# Mutating a minibinder against a Fido domain protein

The target was a Fido domain-containing protein from the Microgenomates group, and the binder was a helical miniprotein of 64 residues.

Target sequence: MKYLTPQNVIQIHFELVEETGGSQGLRDLGLLESAVMRSRQTFDGKDLYSTLILKSAALIHSLLLNHVFVDGNKRTATVAMIEVLILNGKKFKATNKEIVDFALWVENKKPKLEQIADWIKKHTK

Starting binder: MTEKEIVRKLFDKLMAKVLAQASGDGIAEVFFEQLQSNEEIKKATEEQRRRIKRLFMAKYFPHL

The binder's helix 4 lay across the target's Ile12, Leu16, Val79 and Ile82, with salt bridges to Glu15 and Glu83. Helix 2 and the preceding loop followed the target's Lys90 to Lys97, helix 1 paired with its Glu18 and Glu19, and the tail reached its Lys74 and Arg75.

All structures and binding changes here were predicted computationally, not measured in the lab. Each step mutated the baseline, the best design up to that point.

## Step 1

The binder's Arg54 was changed to Met and Met57 to Phe. Arg54 had touched the target's Ile12 and formed salt bridges with Glu15 and Glu83, while Met57 rested on Val79.

The modelled interface improved, and this became the baseline. Met54 gave up the salt bridges but added the target's Leu16, and Phe57 spread across Thr78, Val79, Ile82 and Ile99. Fuller coverage of this nonpolar surface probably helped, though neither mutation was tested alone.

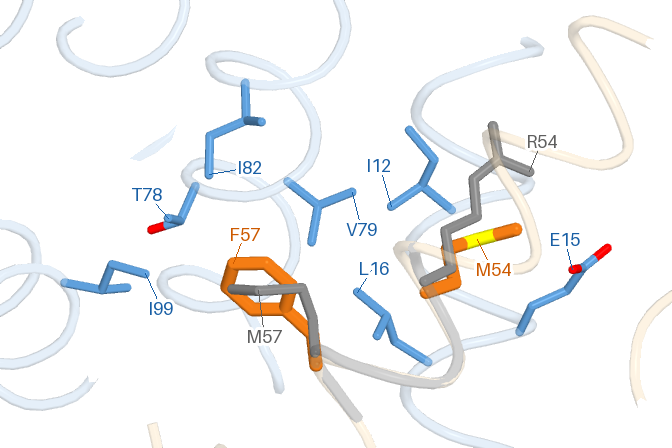
Arg54 to Met and Met57 to Phe (old side chains gray, new orange) beside the target's Ile12, Leu16, Val79 and Ile82 (blue). Throughout, dashed lines are the polar contacts of just the one model drawn; the text follows the consensus of the predictions, so the two can differ.

## Step 2

The binder's Phe32, which sat against the target's Ile82, Ile86 and Phe92 from helix 2, became Leu.

Computed binding fell sharply. Leu32 reached only the target's Phe92, suggesting that this hydrophobic site needed the breadth of an aromatic ring.

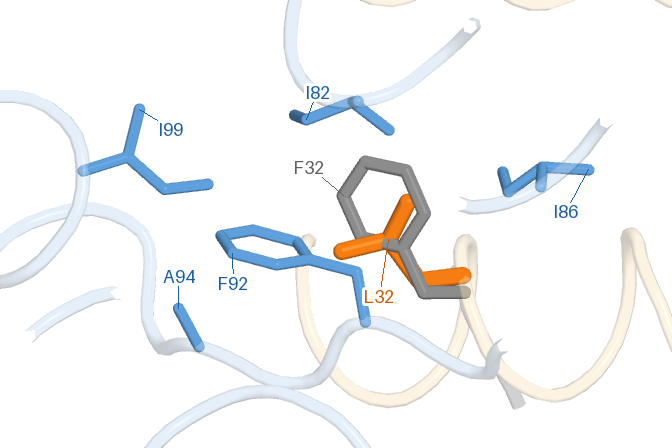
Phe32 to Leu, with the target's Ile82, Ile86 and Phe92.

## Step 3

This step combined Asp25 to Phe with Met54 to Gly. The binder's Asp25 had hydrogen-bonded to the target's Thr95, Asn96 and Lys97, and Met54 had covered Ile12, Glu15 and Leu16.

The pair underperformed in silico. Phe25 only grazed the target, and Gly54 kept little contact. Lost hydrogen bonds, lost packing or glycine's tendency to loosen helices could each have contributed.

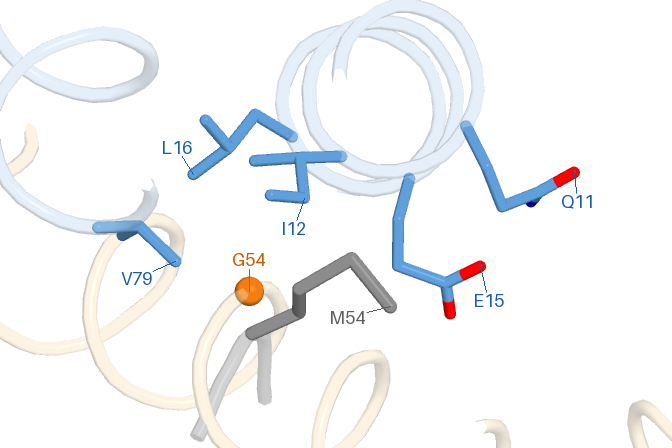
Met54 to Gly, near the target's Ile12, Glu15 and Leu16.

## Step 4

In helix 1, the binder's Ala16, which had no stable contact with the target, was mutated to Glu.

Computed binding was essentially unchanged, and the baseline stayed. Glu16 also remained clear of the target, which likely explained the indifference.

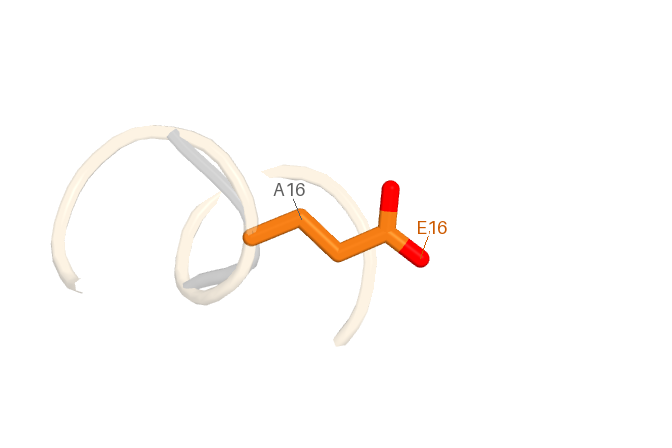
Ala16 to Glu, with no target residue close enough to draw.

## Step 5

Ala28 to Val was paired with Phe57 to Tyr. The binder's Ala28 had nestled against the target's Thr95 and Asn96, and Phe57 against Thr78, Val79, Ile82 and Ile99.

The modelled interface deteriorated badly. Tyr57 gained a hydrogen bond to the target's Glu83 but left Thr78 and Ile99. Val28 made only glancing contact, and the binder's Asp25 lost its backbone hydrogen bonds. Valine may have crowded the target's loop, or the hydroxyl may have drawn the ring out of place.

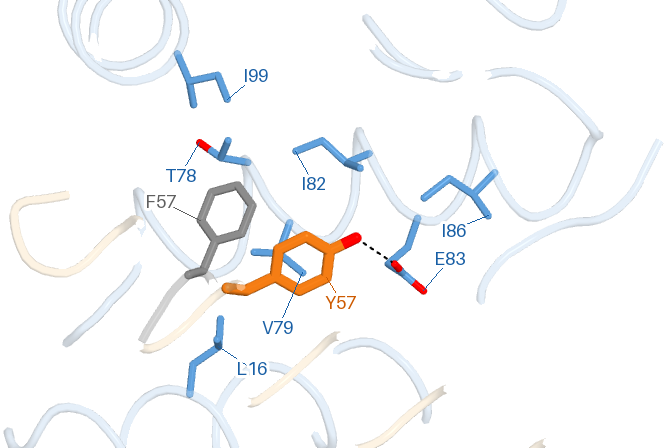
Phe57 to Tyr, among the target's Thr78, Val79, Glu83 and Ile99.

## Step 6

The binder's Glu29 became Ala. It had lain along the target's Lys93 to Thr95, close to the like-charged Glu98.

Predicted affinity held about level, so the baseline stood. Ala29 still touched the target's Lys93 and kept the backbone hydrogen bond with Ala94, which apparently mattered more than the side chain.

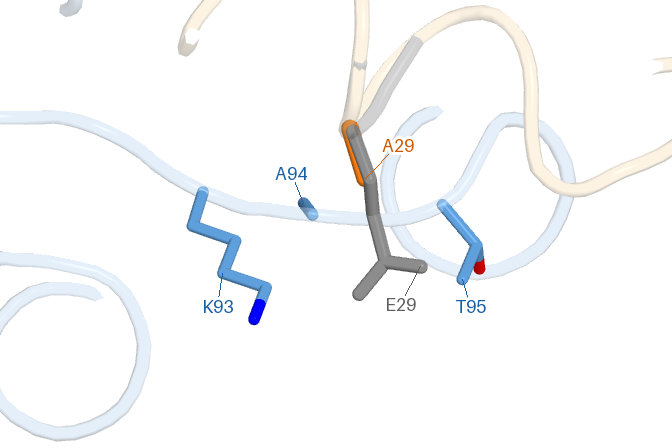
Glu29 to Ala, alongside the target's Lys93, Ala94 and Thr95.

## Step 7

Phe32 to Asp came with Leu64 to Tyr. The binder's Phe32 had occupied the hydrophobic site by the target's Phe92, and its terminal Leu64 had contacted Lys74, Arg75, Val100 and Ala103.

The combination was computed to be strongly unfavorable. No reliable pose emerged, so the contacts could not be read. Burying a charge at position 32 was a plausible cause, although Tyr64 may have contributed.

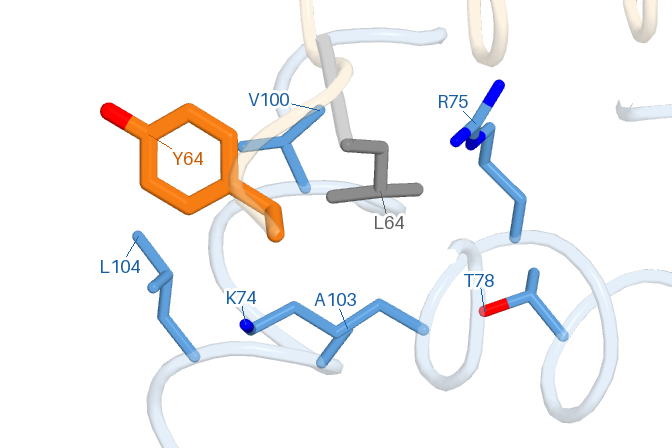
Leu64 to Tyr, near the target's Lys74, Arg75, Val100 and Ala103.

## Step 8

The binder's Asp25, hydrogen-bonded to the target's Thr95 to Lys97, became Glu. Leu35, which only brushed the target's Ile86, became Ala.

The variant matched the baseline in silico without replacing it. Glu25 lost the bond to the target's Thr95 but preserved those to the backbone of Asn96 and Lys97, probably the more useful ones. Ala35 made no lasting contact.

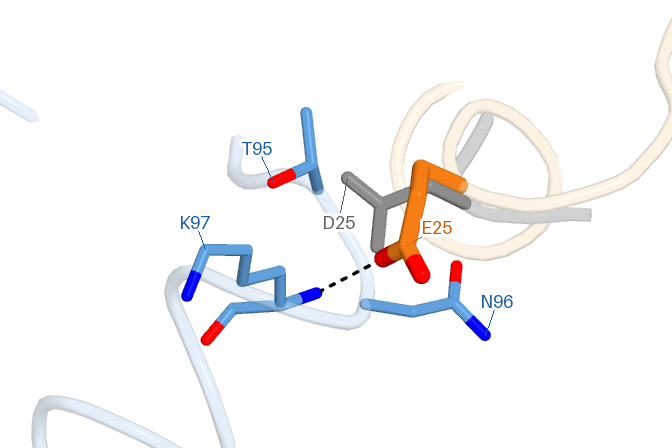
Asp25 to Glu, beside the target's Thr95, Asn96 and Lys97.

## Step 9

The mutations were Phe32 to Tyr and Phe57 to Leu. These binder rings had shared the target's Ile82, with Phe32 also reaching Phe92 and Phe57 reaching Ile99.

Together they were expected to reduce affinity greatly, and the binder could not be placed with confidence. An added hydroxyl and a smaller side chain may both have disturbed the hydrophobic center of the interface.

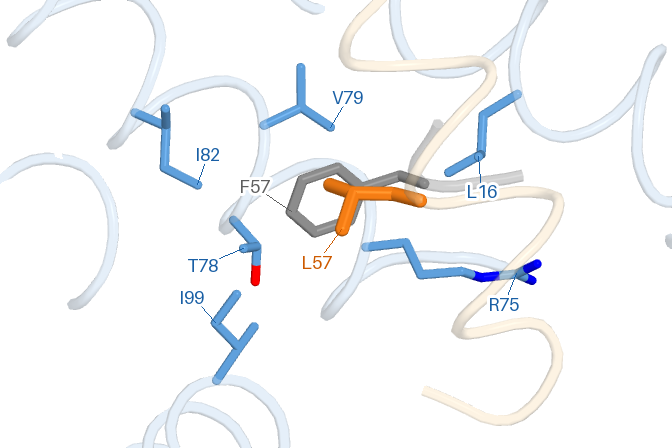
Phe57 to Leu, with the target's Val79, Ile82 and Ile99.

## Step 10

The binder's Leu55, resting on the target's Glu19, became Ile. Leu64, tucked against the target's Lys74, Arg75, Val100 and Ala103, became Ser.

Computed binding dropped steeply. Ile55 still touched the target's Glu19, but Ser64 made only a backbone hydrogen bond with Lys74. The tail's lost packing was the most visible explanation, though isoleucine's branching could also have strained helix 4.

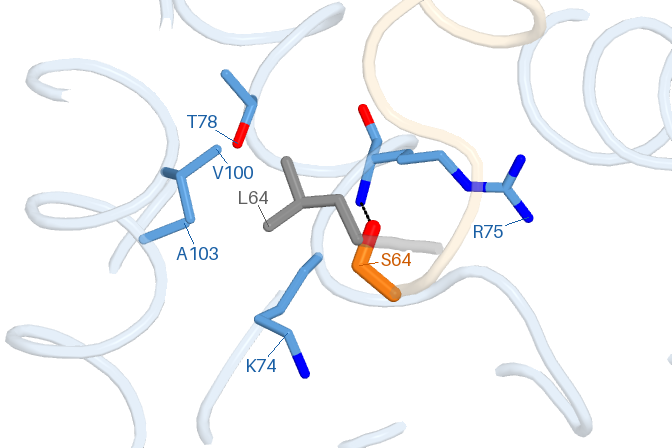
Leu64 to Ser, near the target's Lys74, Val100 and Ala103.

## Step 11

Arg8 to Asn accompanied Arg50 to Tyr. The binder's Arg8 had formed a salt bridge with the target's Glu19, and Arg50 with Glu83 while also touching Ile12.

The modelled interface was no better or worse, and neither mutation was kept. Asn8 lost contact, while Tyr50 lay on the target's Gln11, Ile12 and Glu15. Either the salt bridges were worth little or the new packing compensated.

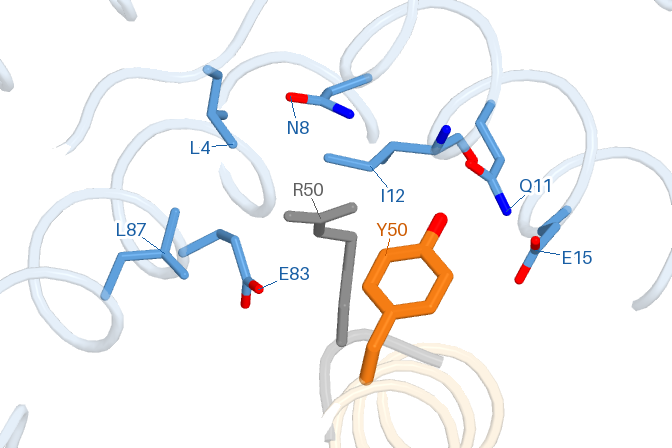
Arg50 to Tyr, by the target's Gln11, Ile12, Glu15 and Glu83.

## Step 12

The binder's Gln36, hydrogen-bonded to the backbone of the target's Lys90 and Phe92, became Gly. Met54, on the target's Ile12, Glu15 and Leu16, reverted to Arg.

Computed binding barely moved, leaving the baseline in place. Gly36 lost contact, and Arg54 restored the salt bridges to the target's Glu15 and Glu83. This hinted that Phe57 had supplied much of the gain in step 1, although the accompanying glycine prevented a clean comparison.

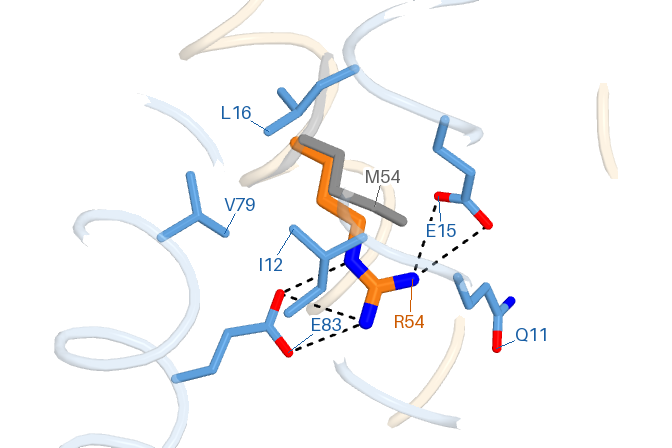
Met54 to Arg, with the target's Glu15, Leu16 and Glu83.

## Step 13

Phe57 to Trp was tried with Leu64 to Glu. The binder's Phe57 had fitted between the target's Val79 and Ile99, and Leu64 had lain against Val100 and Ala103.

This variant underperformed severely in silico and gave no trustworthy pose. Tryptophan may have been too bulky, or glutamate unsuited to the tail's nonpolar contacts despite the positive charges nearby.

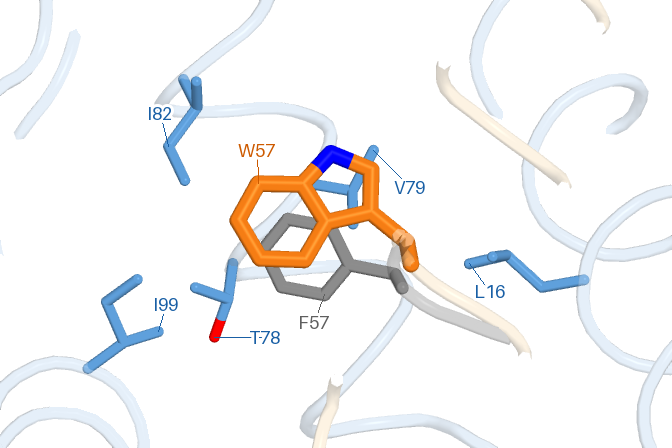
Phe57 to Trp, among the target's Thr78, Val79, Ile82 and Ile99.

## Step 14

The binder's Gln36, bonded to the target's backbone on either side of Lys91, became Arg. Leu55, against the target's Glu19, became Lys.

The changes were computed to be unfavorable. Lys55 gained a salt bridge with the target's Glu19, but Arg36 lost the hydrogen bonds and sat beside the positive Lys91. Since losing those bonds had been tolerated in step 12, repulsion or the loss of Leu55 seemed a likelier cause.

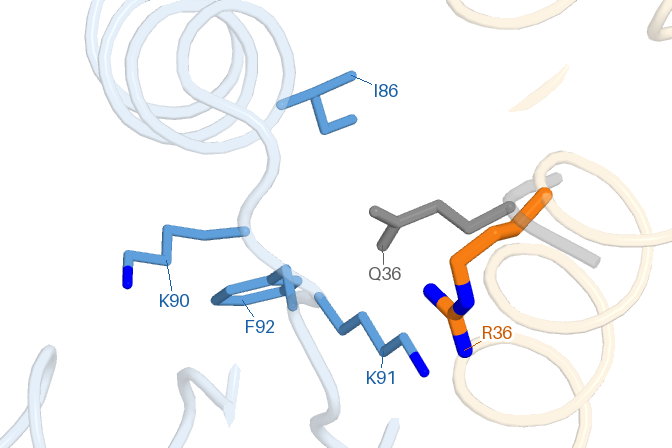
Gln36 to Arg, next to the target's Lys90, Lys91 and Phe92.

## Step 15

Leu64 to Ser was made alone, replacing the binder side chain that touched the target's Lys74, Arg75, Val100 and Ala103.

Computed binding went down, though less than in step 10. Ser64 again made only a backbone hydrogen bond with the target's Lys74. This supported an anchoring role for leucine and implied that Ile55 had added to the earlier loss.

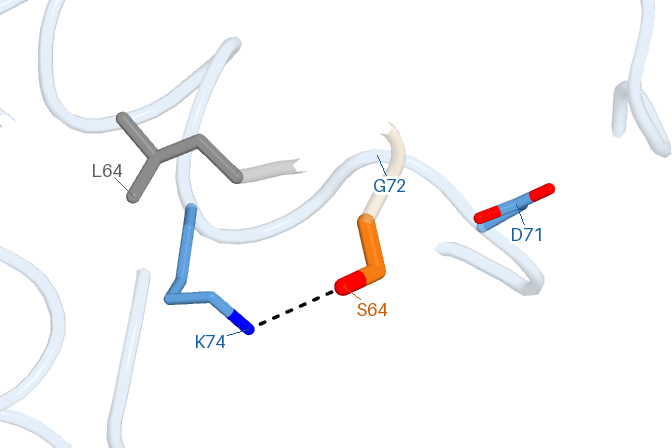
Leu64 to Ser, with the old binder laid onto the new pose, near the target's Asp71, Gly72 and Lys74.

## Step 16

The binder's Lys53 in helix 4 was mutated to Leu. It had formed a salt bridge with the target's Glu83 and touched Ile86.

The mutation was expected to enhance affinity and joined the baseline. Leu53 settled onto the target's Val79, Ile82 and Glu83, while the binder's Arg49 took over the lysine's contacts and Phe32 shifted from Ile86 to Ile99. The design thus appeared to gain hydrophobic packing while keeping Glu83 paired.

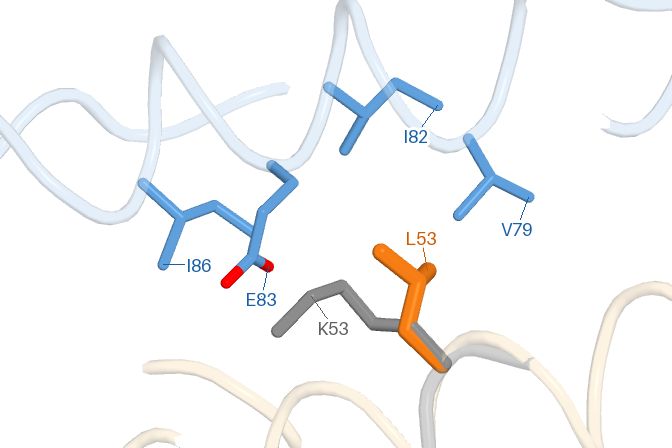
Lys53 to Leu, against the target's Val79, Ile82, Glu83 and Ile86.

## Step 17

The binder's Phe32, now touching the target's Ile82, Phe92 and Ile99, became Tyr.

The modelled interface deteriorated. Tyr32 retained the target's Ile82 and Phe92 but lost Ile99, probably because its hydroxyl was poorly accommodated in this nonpolar site.

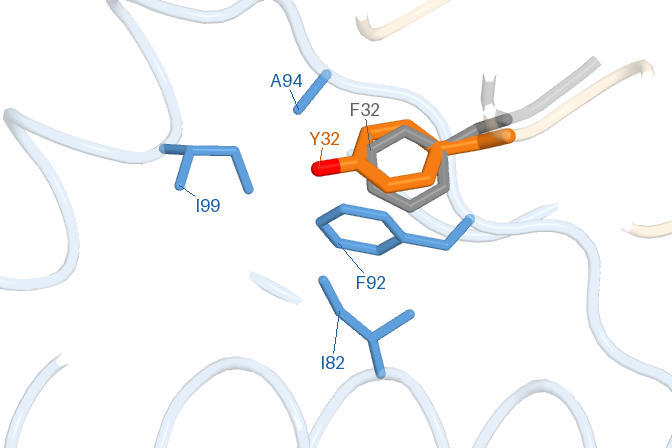
Phe32 to Tyr, with the target's Ile82, Phe92 and Ile99.

## What the predictions favored

The best design came from step 16 and carried Lys53 to Leu, Arg54 to Met and Met57 to Phe. Its interface was predicted with confidence and outperformed the starting one in silico.

Final binder: MTEKEIVRKLFDKLMAKVLAQASGDGIAEVFFEQLQSNEEIKKATEEQRRRILMLFFAKYFPHL

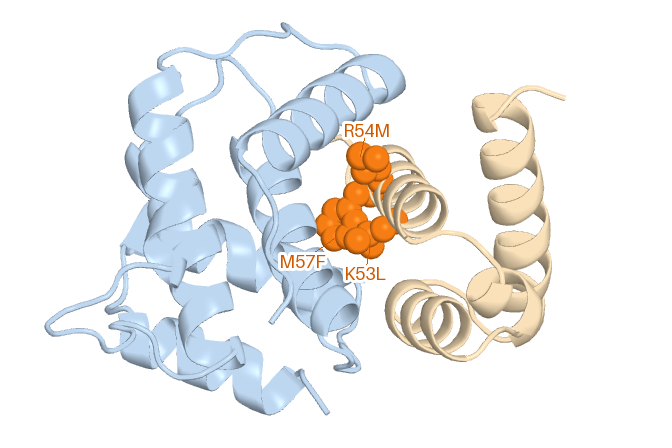
The final complex, with the target pale blue, the binder pale orange and the side chains that differ from the start as orange spheres.

The predictions favored well-fitted hydrophobic side chains over the target's Val79, Ile82, Phe92 and Ile99: Phe at binder positions 32 and 57, and Leu at 53. Leu64 provided a further anchor by the target's Val100 and Ala103. Phe57 was only ever replaced alongside other mutations, so its case was less direct.

Designs with Asp or Glu at binder position 25 and Ala at 28 kept their backbone contacts with the target's loop around Asn96. Position 54 accepted Met or Arg, while positions 8, 16, 29, 35 and 50 tolerated the changes tried.

The predictions argued against a smaller or more polar residue at binder position 32, against Ser at 64 and, more tentatively, against replacing Leu55 or placing a positive charge beside the target's Lys91.